A minibinder against a molybdopterin-binding protein

The starting design was a 73-residue minibinder that laid a short strand along the edge of a strand in its target, a molybdopterin-binding protein from Epsilonproteobacteria. All structures and outcomes described here are predictions from a structural model, and none was verified by experiment.

Target sequence: MKTPHFYAVIIGSEILNGRREDKHFLYLRDALLRRGFTLFSSCIIKDDPTLIYNTFSVIKNDPDAVMFSFGGIGSTPDDLTRQIASNVFSDGE

Starting binder sequence: SDEEAVDKVLPINKGGGGRPVINAEPEAIARLSDRALEIIYRRLAPISEDVAEVVVDFLRDVRDSLRAEAARQ

Backbone model:
């Protein structure tokens, strides 16, 4: 990995509808900046399984991607967001 | 166990290698021991030592913040 491309995928309908402010972007941005890195991309999406899958699939196309995912569908029952990440980034998992 | 806690945060890097994908769930991060953070470093360092350092620093800072908040209860 020559130059990492840091991605933040922030999953939360409550952020998009204004019930909660997103704090993950600034926190991750600042943590990366302290080490001399910048975010390559950041997005905030609804907690929809198809949208999460498609978002992760686009990021997978970047071989230098390092992806942070924040949040998920509902509470974390059955680790659905983690399962989606595993399906997208790994064959046979 | 420490390995189980790591697997929740690094679902793709179980045996080392693979793409760095960090599942930044607060409850999973809060459970990471110092040894779990060392395991995360060892799994990511072959990919990039710089990435391993940034990720471990991030996870430690979030863990410590979450634990400090819980202690004020």
């Amino acid at each position: 990995m020559k130059t990492p491309h840091f991605y933040a995928v922030i999953i939360g309908s409550e952020i998009l509808n204004g019930r909660r402010e997103d704090k993950h972007f600034l926190y991750l941005r600042d943590a990366l900046l302290r080490r001399g890195f910048t975010l390559f991309s950041s997005c905030i999406i609804k907690d929809d399984p198809t949208l999460i899958y498609n978002t992760f699939s686009v990021i997978k196309n970047d071989p230098d991607a390092v992806m942070f995912s924040f949040g998920g569908i509902g509470s974390t029952p059955d680790d659905l967001t983690r399962q989606i990440a595993s399906n997208v980034f790994s064959d046979g998992e | 166990s420490d390995e189980e806690a790591v697997d929740k945060v690094l679902p793709i890097n179980k045996g080392g290698g693979g793409r760095p994908v960090i599942n930044a769930e607060p409850e999973a991060i809060a459970r990471l021991s110092d040894r779990a953070l060392e395991i995360i470093y060892r799994r990511l360092a072959p990919i990039s030592e710089d990435v391993a350092e940034v990720v471990v620093d991030f996870l430690r800072d979030v863990r410590d913040s979450l634990r400090a908040e819980a202690a004020r209860q």

Binder residues P20, I22 and A24 made backbone hydrogen bonds with target M67 and S69. On one side of this pairing, binder V21 and the preceding loop met the target helix bearing R82 and F89. On the other, the binder's fourth helix set V51, V54 and F58 against a largely hydrophobic surface, with acidic residues facing target R34 and R35. Each round mutated the parent, meaning the best binder so far.

The first round tried D61→S in the fourth helix, where the aspartate formed a salt bridge with target R34. Carrying this mutation, the modelled complex appeared about as stable as the parent, which was kept. The serine hydrogen-bonded to target Y27 instead. Either the new bond offset the old one, or neither mattered much.

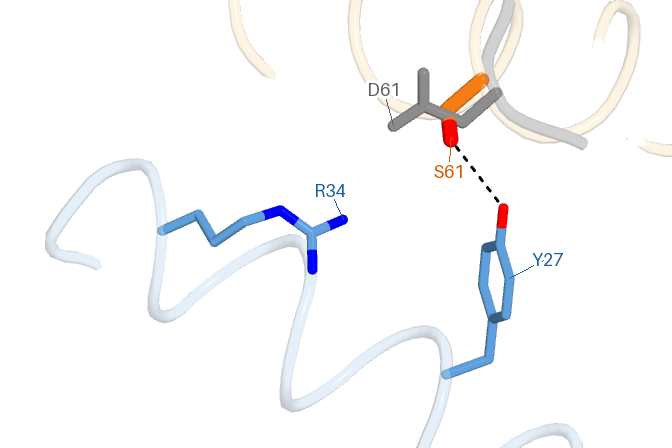
D61→S beside target Y27 and R34, with the old side chain gray, the new one orange and target residues blue. Dashes in these pictures mark polar contacts in a single prediction; the text goes by what most predictions agree on, which may be fewer bonds.

Round 2 combined V21→D and D57→R. The strand valine rested on target F89, and the helix aspartate paired with target R35. For predicted binding, the combination was very harmful. D21 lay against target M67 and F89, R57 brought positive charge close to target R35, and contacts with target M1 and F37 were lost. A carboxylate is costly to bury among nonpolar groups and like charges repel, so either mutation could have been responsible.

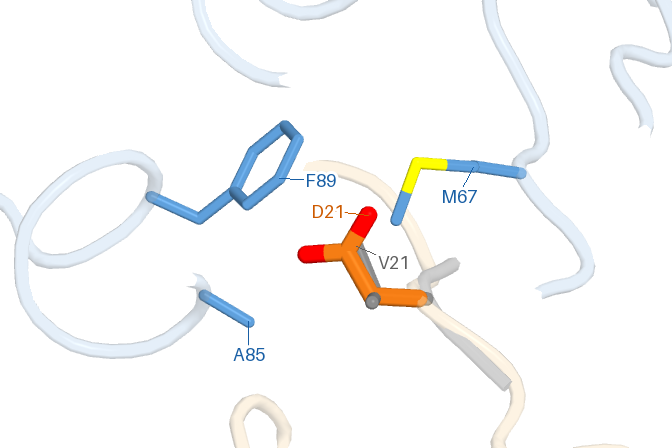
V21→D with target M67, A85 and F89.

Round 3 made S65→D at a fourth-helix position that had no steady contact with the target. Modelling suggested that the binder gained affinity, and this design became the parent. D65 packed against target Y27 and hydrogen-bonded to it, while binder P26 and V62 picked up target H24 and binder V51 reached target F6. The larger side chain probably helped seat this end of the helix.

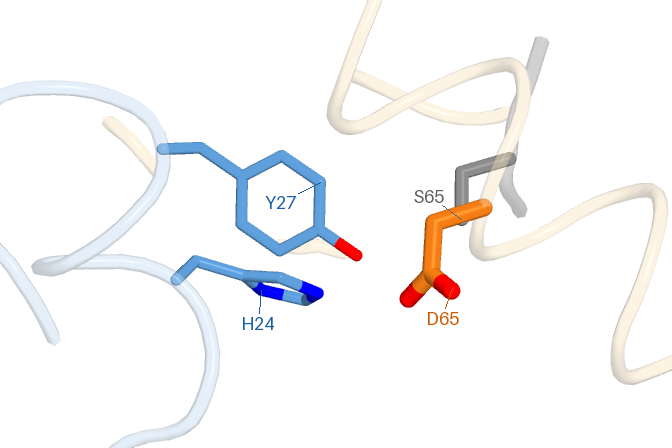
S65→D with target H24 and Y27.

Round 4 tested I22→E. The isoleucine sat in the paired strand, its backbone bonded to target M67 and S69 and its side chain against target F68. With glutamate introduced, predicted affinity fell sharply. E22 kept no steady contact, the binder shifted position, and its loop lost contacts with target K60, S86 and F89. A charge beside the F68 ring was probably incompatible with the pairing, showing how a side chain can undo bonds made by the backbone.

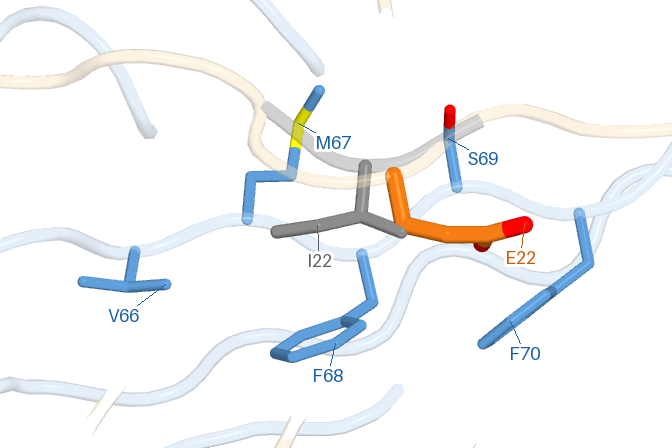
I22→E with target residues V66 through F70.

Round 5 paired P11→A with F58→L. The loop proline touched target R82, and the helix phenylalanine lay among target Y27, L28, F68 and F70. The computed complex appeared less stable than the parent. A11 lost R82, and L58 kept its other neighbours but no longer reached F70. The loop also rearranged, with binder N13 replacing I12 against target F89. Smaller side chains may have left gaps, though the blame could not be divided between them.

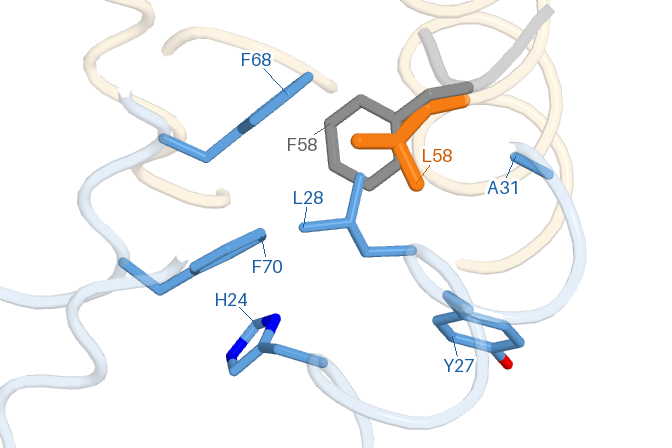
F58→L with target Y27, L28, F68 and F70 among its surroundings.

Round 6 tried A24→G in the strand, where the alanine bonded to the backbone of target S69 and touched target F70. This was harmful to predicted binding. The backbone bond survived, but the F70 contact disappeared. Even a methyl group can supply useful packing, and glycine's flexibility may also have made the strand harder to hold in place.

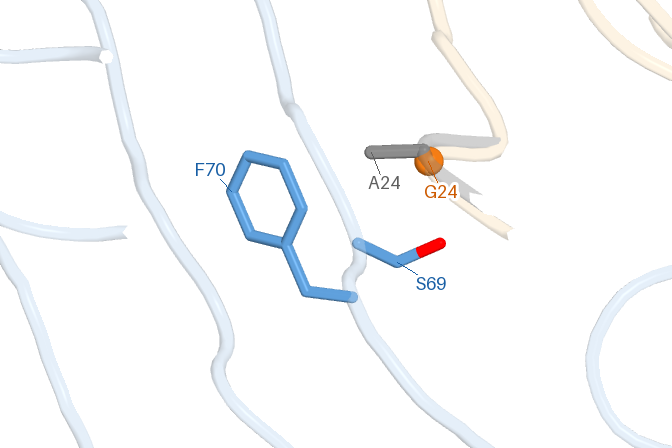
A24→G with target S69 and F70.

Round 7 brought R19→K together with L66→A. The loop arginine hydrogen-bonded to the backbone of target K60 and D62 and lay against target P63 and F89, while the helix leucine touched target H24. Modelling suggested a loss of affinity. K19 reproduced the arginine's contacts, whereas A66 and binder V62 both lost H24. That made the shortened leucine the likelier cause, although it was not tested alone.

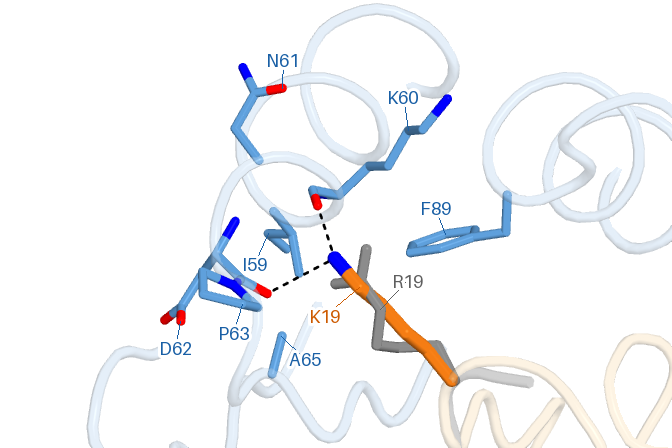
R19→K with nearby target residues, including K60, D62, P63 and F89.

Round 8 combined R19→A, at the same loop position, with E53→A, where the helix glutamate formed a salt bridge with target R35. With both alanines introduced, computed affinity fell. A19 touched only target F89, and A53 made no steady contact. Alanine can neither reach the target's backbone carbonyls nor pair with a charge, and either loss could plausibly have mattered.

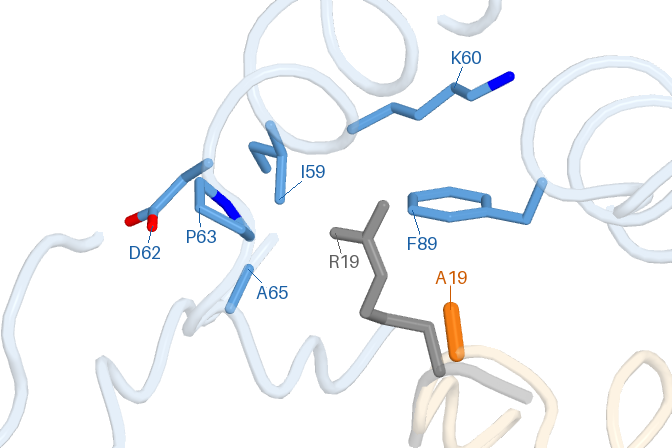
R19→A with nearby target residues, including K60, D62, P63 and F89.

Round 9 made I47→F in the third helix, where the isoleucine touched target M1. Carrying phenylalanine, the modelled complex appeared less stable than the parent. The ring kept M1 and added target V66, but binder P20 lost M1 and binder P26 lost target H24. The extra bulk may have nudged its neighbours aside, so a new contact was not necessarily a net gain.

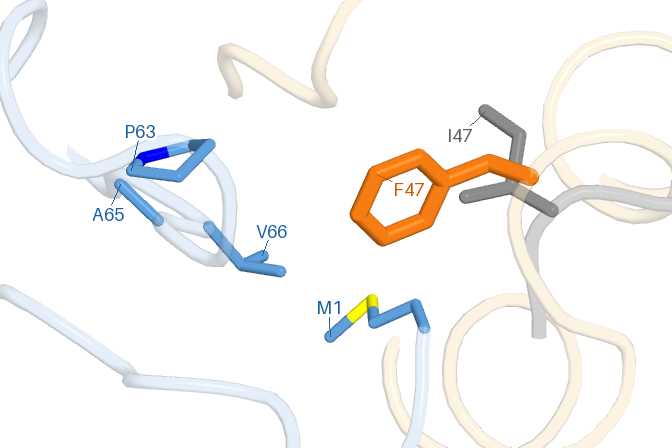
I47→F with target M1, P63, A65 and V66.

Round 10 joined R19→K and I47→Y, replacing the arginine that held the backbone of target K60 and D62 and the isoleucine on target M1. The pair was harmful to predicted binding. K19 kept the hydrogen bonds but left target F89. Y47 traded M1 for target V66, and binder P20 again lost M1. This fitted the idea that position 47 accommodated rings poorly, though the lysine may have contributed.

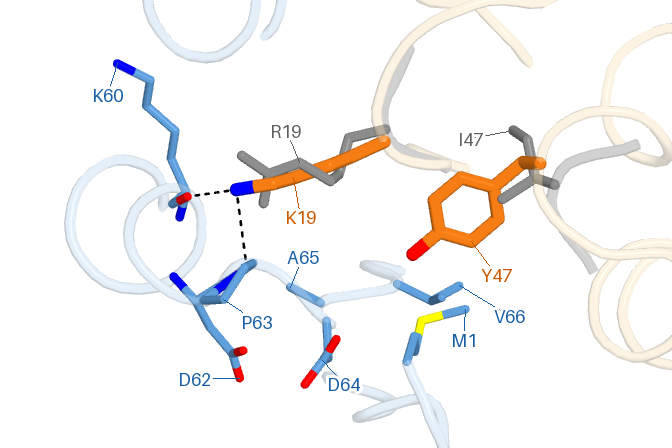
R19→K and I47→Y with target residues including M1, K60, D62 and V66.

Round 11 tested V21→L, at the strand valine resting on target F89. Modelling suggested that the binder lost a great deal of affinity. L21 touched target M67 and A85 instead, and binder R19 also came off F89. Leucine is hydrophobic too, so shape seemed to matter here. Valine branches close to the backbone, which suits strands, and both leucine and the earlier aspartate lack that feature.

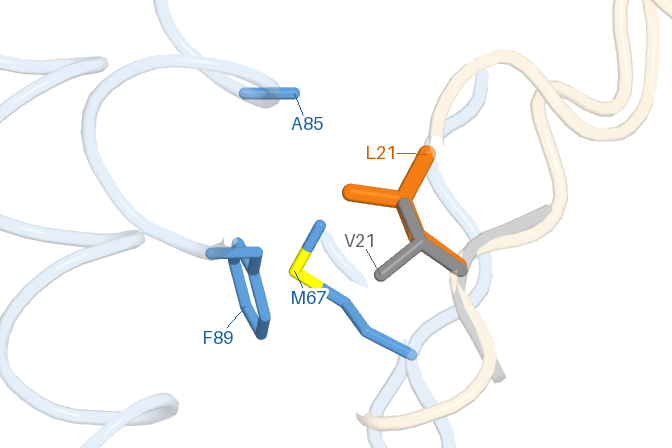
V21→L with target M67, A85 and F89.

Round 12 combined I12→L and I22→V. The loop isoleucine touched target S86 and F89, and the strand isoleucine lay on target F68. With these introduced, predicted affinity held about steady, and the parent stayed. L12 kept its contacts and added target A85, while V22 preserved the backbone pairing and the F68 contact. Unlike glutamate, valine probably retained what position 22 needed, a branched nonpolar side chain.

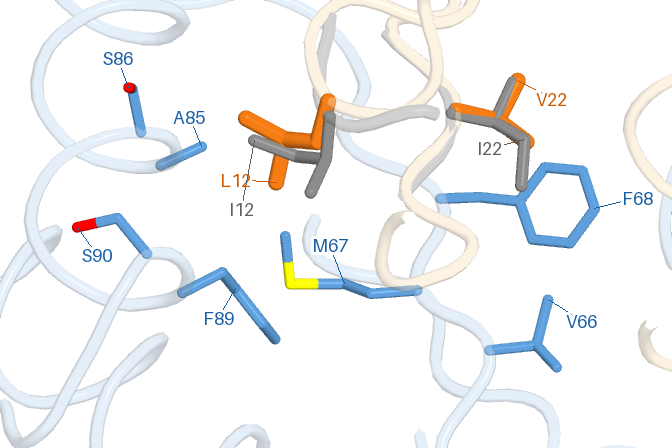
I22→V and I12→L with target residues including M67, F68, S86 and F89.

Round 13 tried E25→Y with E69→R. Just past the strand, E25 sat near the like charge of target D78, while E69 in the fourth helix formed a salt bridge with target K23. The computed complex appeared less stable than the parent. Y25 packed against target D79 and hydrogen-bonded to it, but R69 now faced K23 with a positive charge. That repulsion may have outweighed any benefit from the tyrosine, whose separate effect remained unknown.

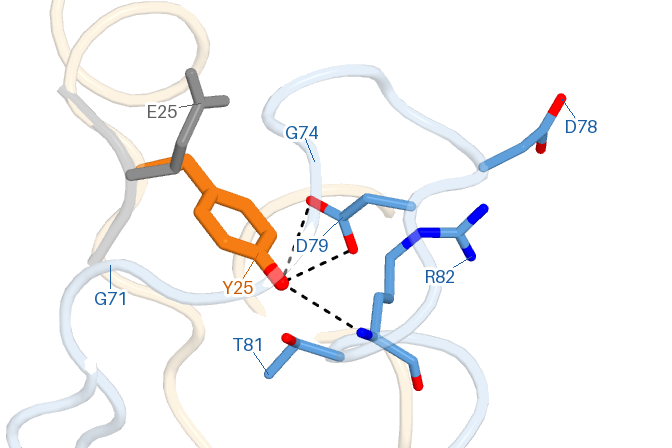
E25→Y with nearby target residues, including D78, D79 and R82.

Round 14 paired P11→Y with N23→F. The proline touched target R82, and the strand asparagine only grazed target S69. For predicted binding, the pair was beneficial, and it was carried into the new parent. Y11 took over target S86 and F89 from binder I12, F23 settled against target R82 and A85, and the backbone of binder K8 bonded to R82. The rings probably covered this target helix more fully, though neither could be credited alone.

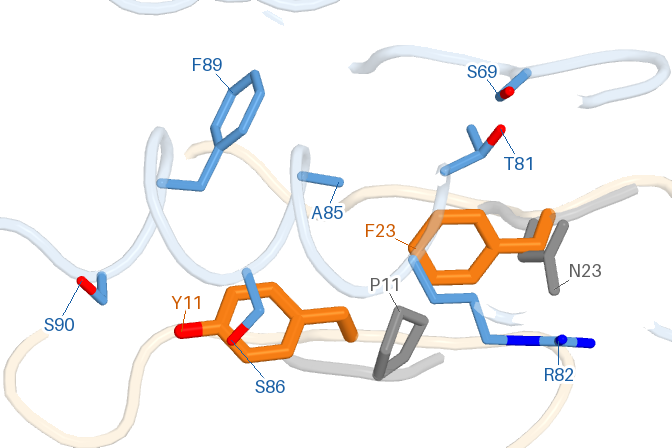
P11→Y and N23→F with target residues including R82, A85, S86 and F89.

Round 15 made R19→K and E25→D. In the new parent, R19 bonded to the backbone of target K60 and formed a salt bridge with target D91, while E25 paired with target R82. Modelling suggested that the binder retained its affinity, and the parent was unchanged. K19 kept the K60 bond without the D91 bridge, and D25 still paired with R82. Preserving both charges was apparently enough, hinting that lysine's companions had caused the losses in rounds 7 and 10.

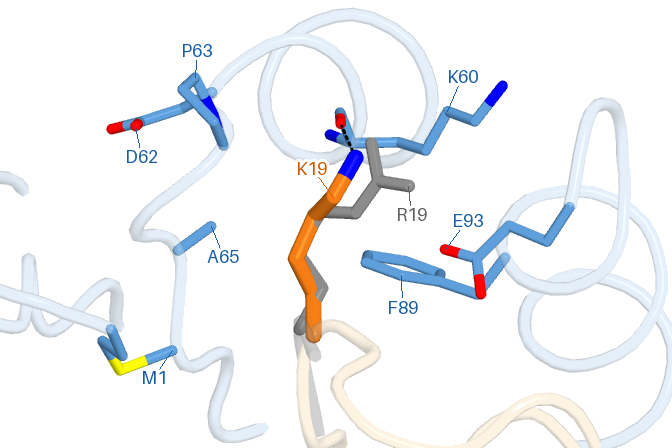
R19→K with target residues including K60, D62, P63 and F89.

Round 16 tested D57→E, at the aspartate paired with target R35. With glutamate introduced, computed affinity held about steady, so it was not adopted. E57 bridged to both target R34 and R35 and touched target A31, while binder R19 lost its bridge to target D91. Salt bridges near solvent often add little, which may explain why the longer reach brought no clear gain.

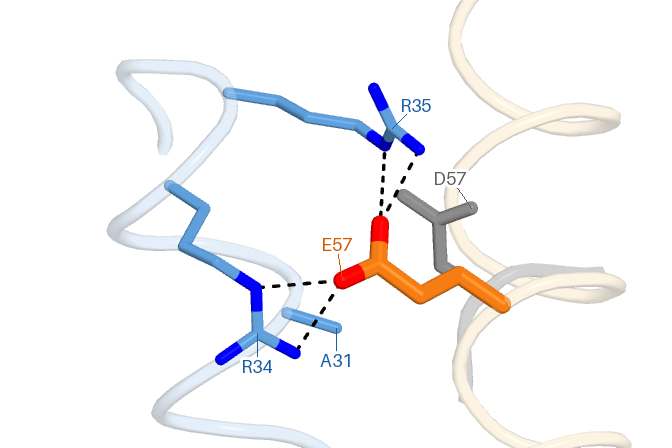
D57→E with target A31, R34 and R35.

Round 17 combined P46→A and D65→E. The third-helix proline had no steady target contact, and the aspartate packed against and hydrogen-bonded to target Y27. The modelled complex appeared as stable as the parent, which was retained. A46 also made no steady contact, and E65 stayed against Y27 without the hydrogen bond, suggesting that this bond was not essential.

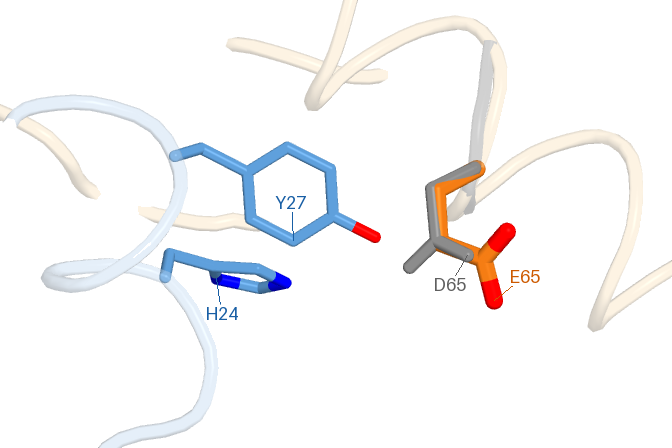
D65→E with target H24 and Y27.

The best design overall came from round 14 and carried P11→Y, N23→F and S65→D. It was predicted to bind far better than the start, with a confidently modelled interface.

Final binder sequence: SDEEAVDKVLYINKGGGGRPVIFAEPEAIARLSDRALEIIYRRLAPISEDVAEVVVDFLRDVRDDLRAEAARQ

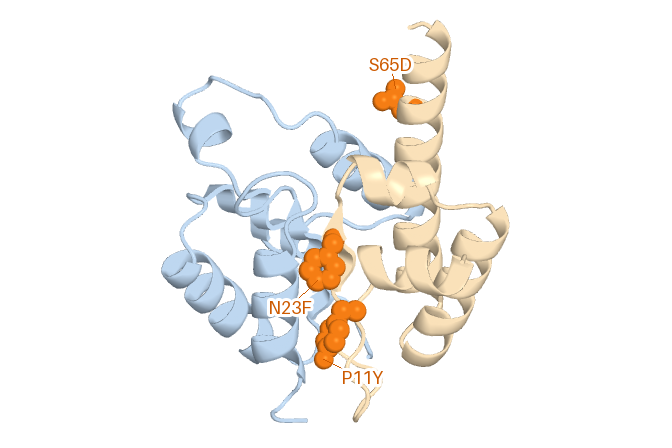
The final complex, with the target pale blue, the binder pale orange and side chains that differ from the start as orange spheres.

The predictions favor a binder whose strand pairs with target M67 and S69, with valine at position 21, isoleucine or valine at 22, and alanine rather than glycine at 24. They favor aromatic rings at binder positions 11 and 23, tested only together, against the target helix from R82 to F89, and a long basic side chain at 19 reaching the backbone of target K60.

Along the fourth helix, the favored design keeps V51, V54 and F58 on the target's hydrophobic surface, L66 against target H24, and an acidic residue at 65 against target Y27. Acids at binder positions 53, 57 and 69 complement target R35 and K23, although the evidence for these, as for F58 and L66, came largely from paired mutations. The predictions argue against charge at 21 or 22, leucine at 21, aromatic rings at 47 and, more tentatively, positive residues facing target R35 or K23.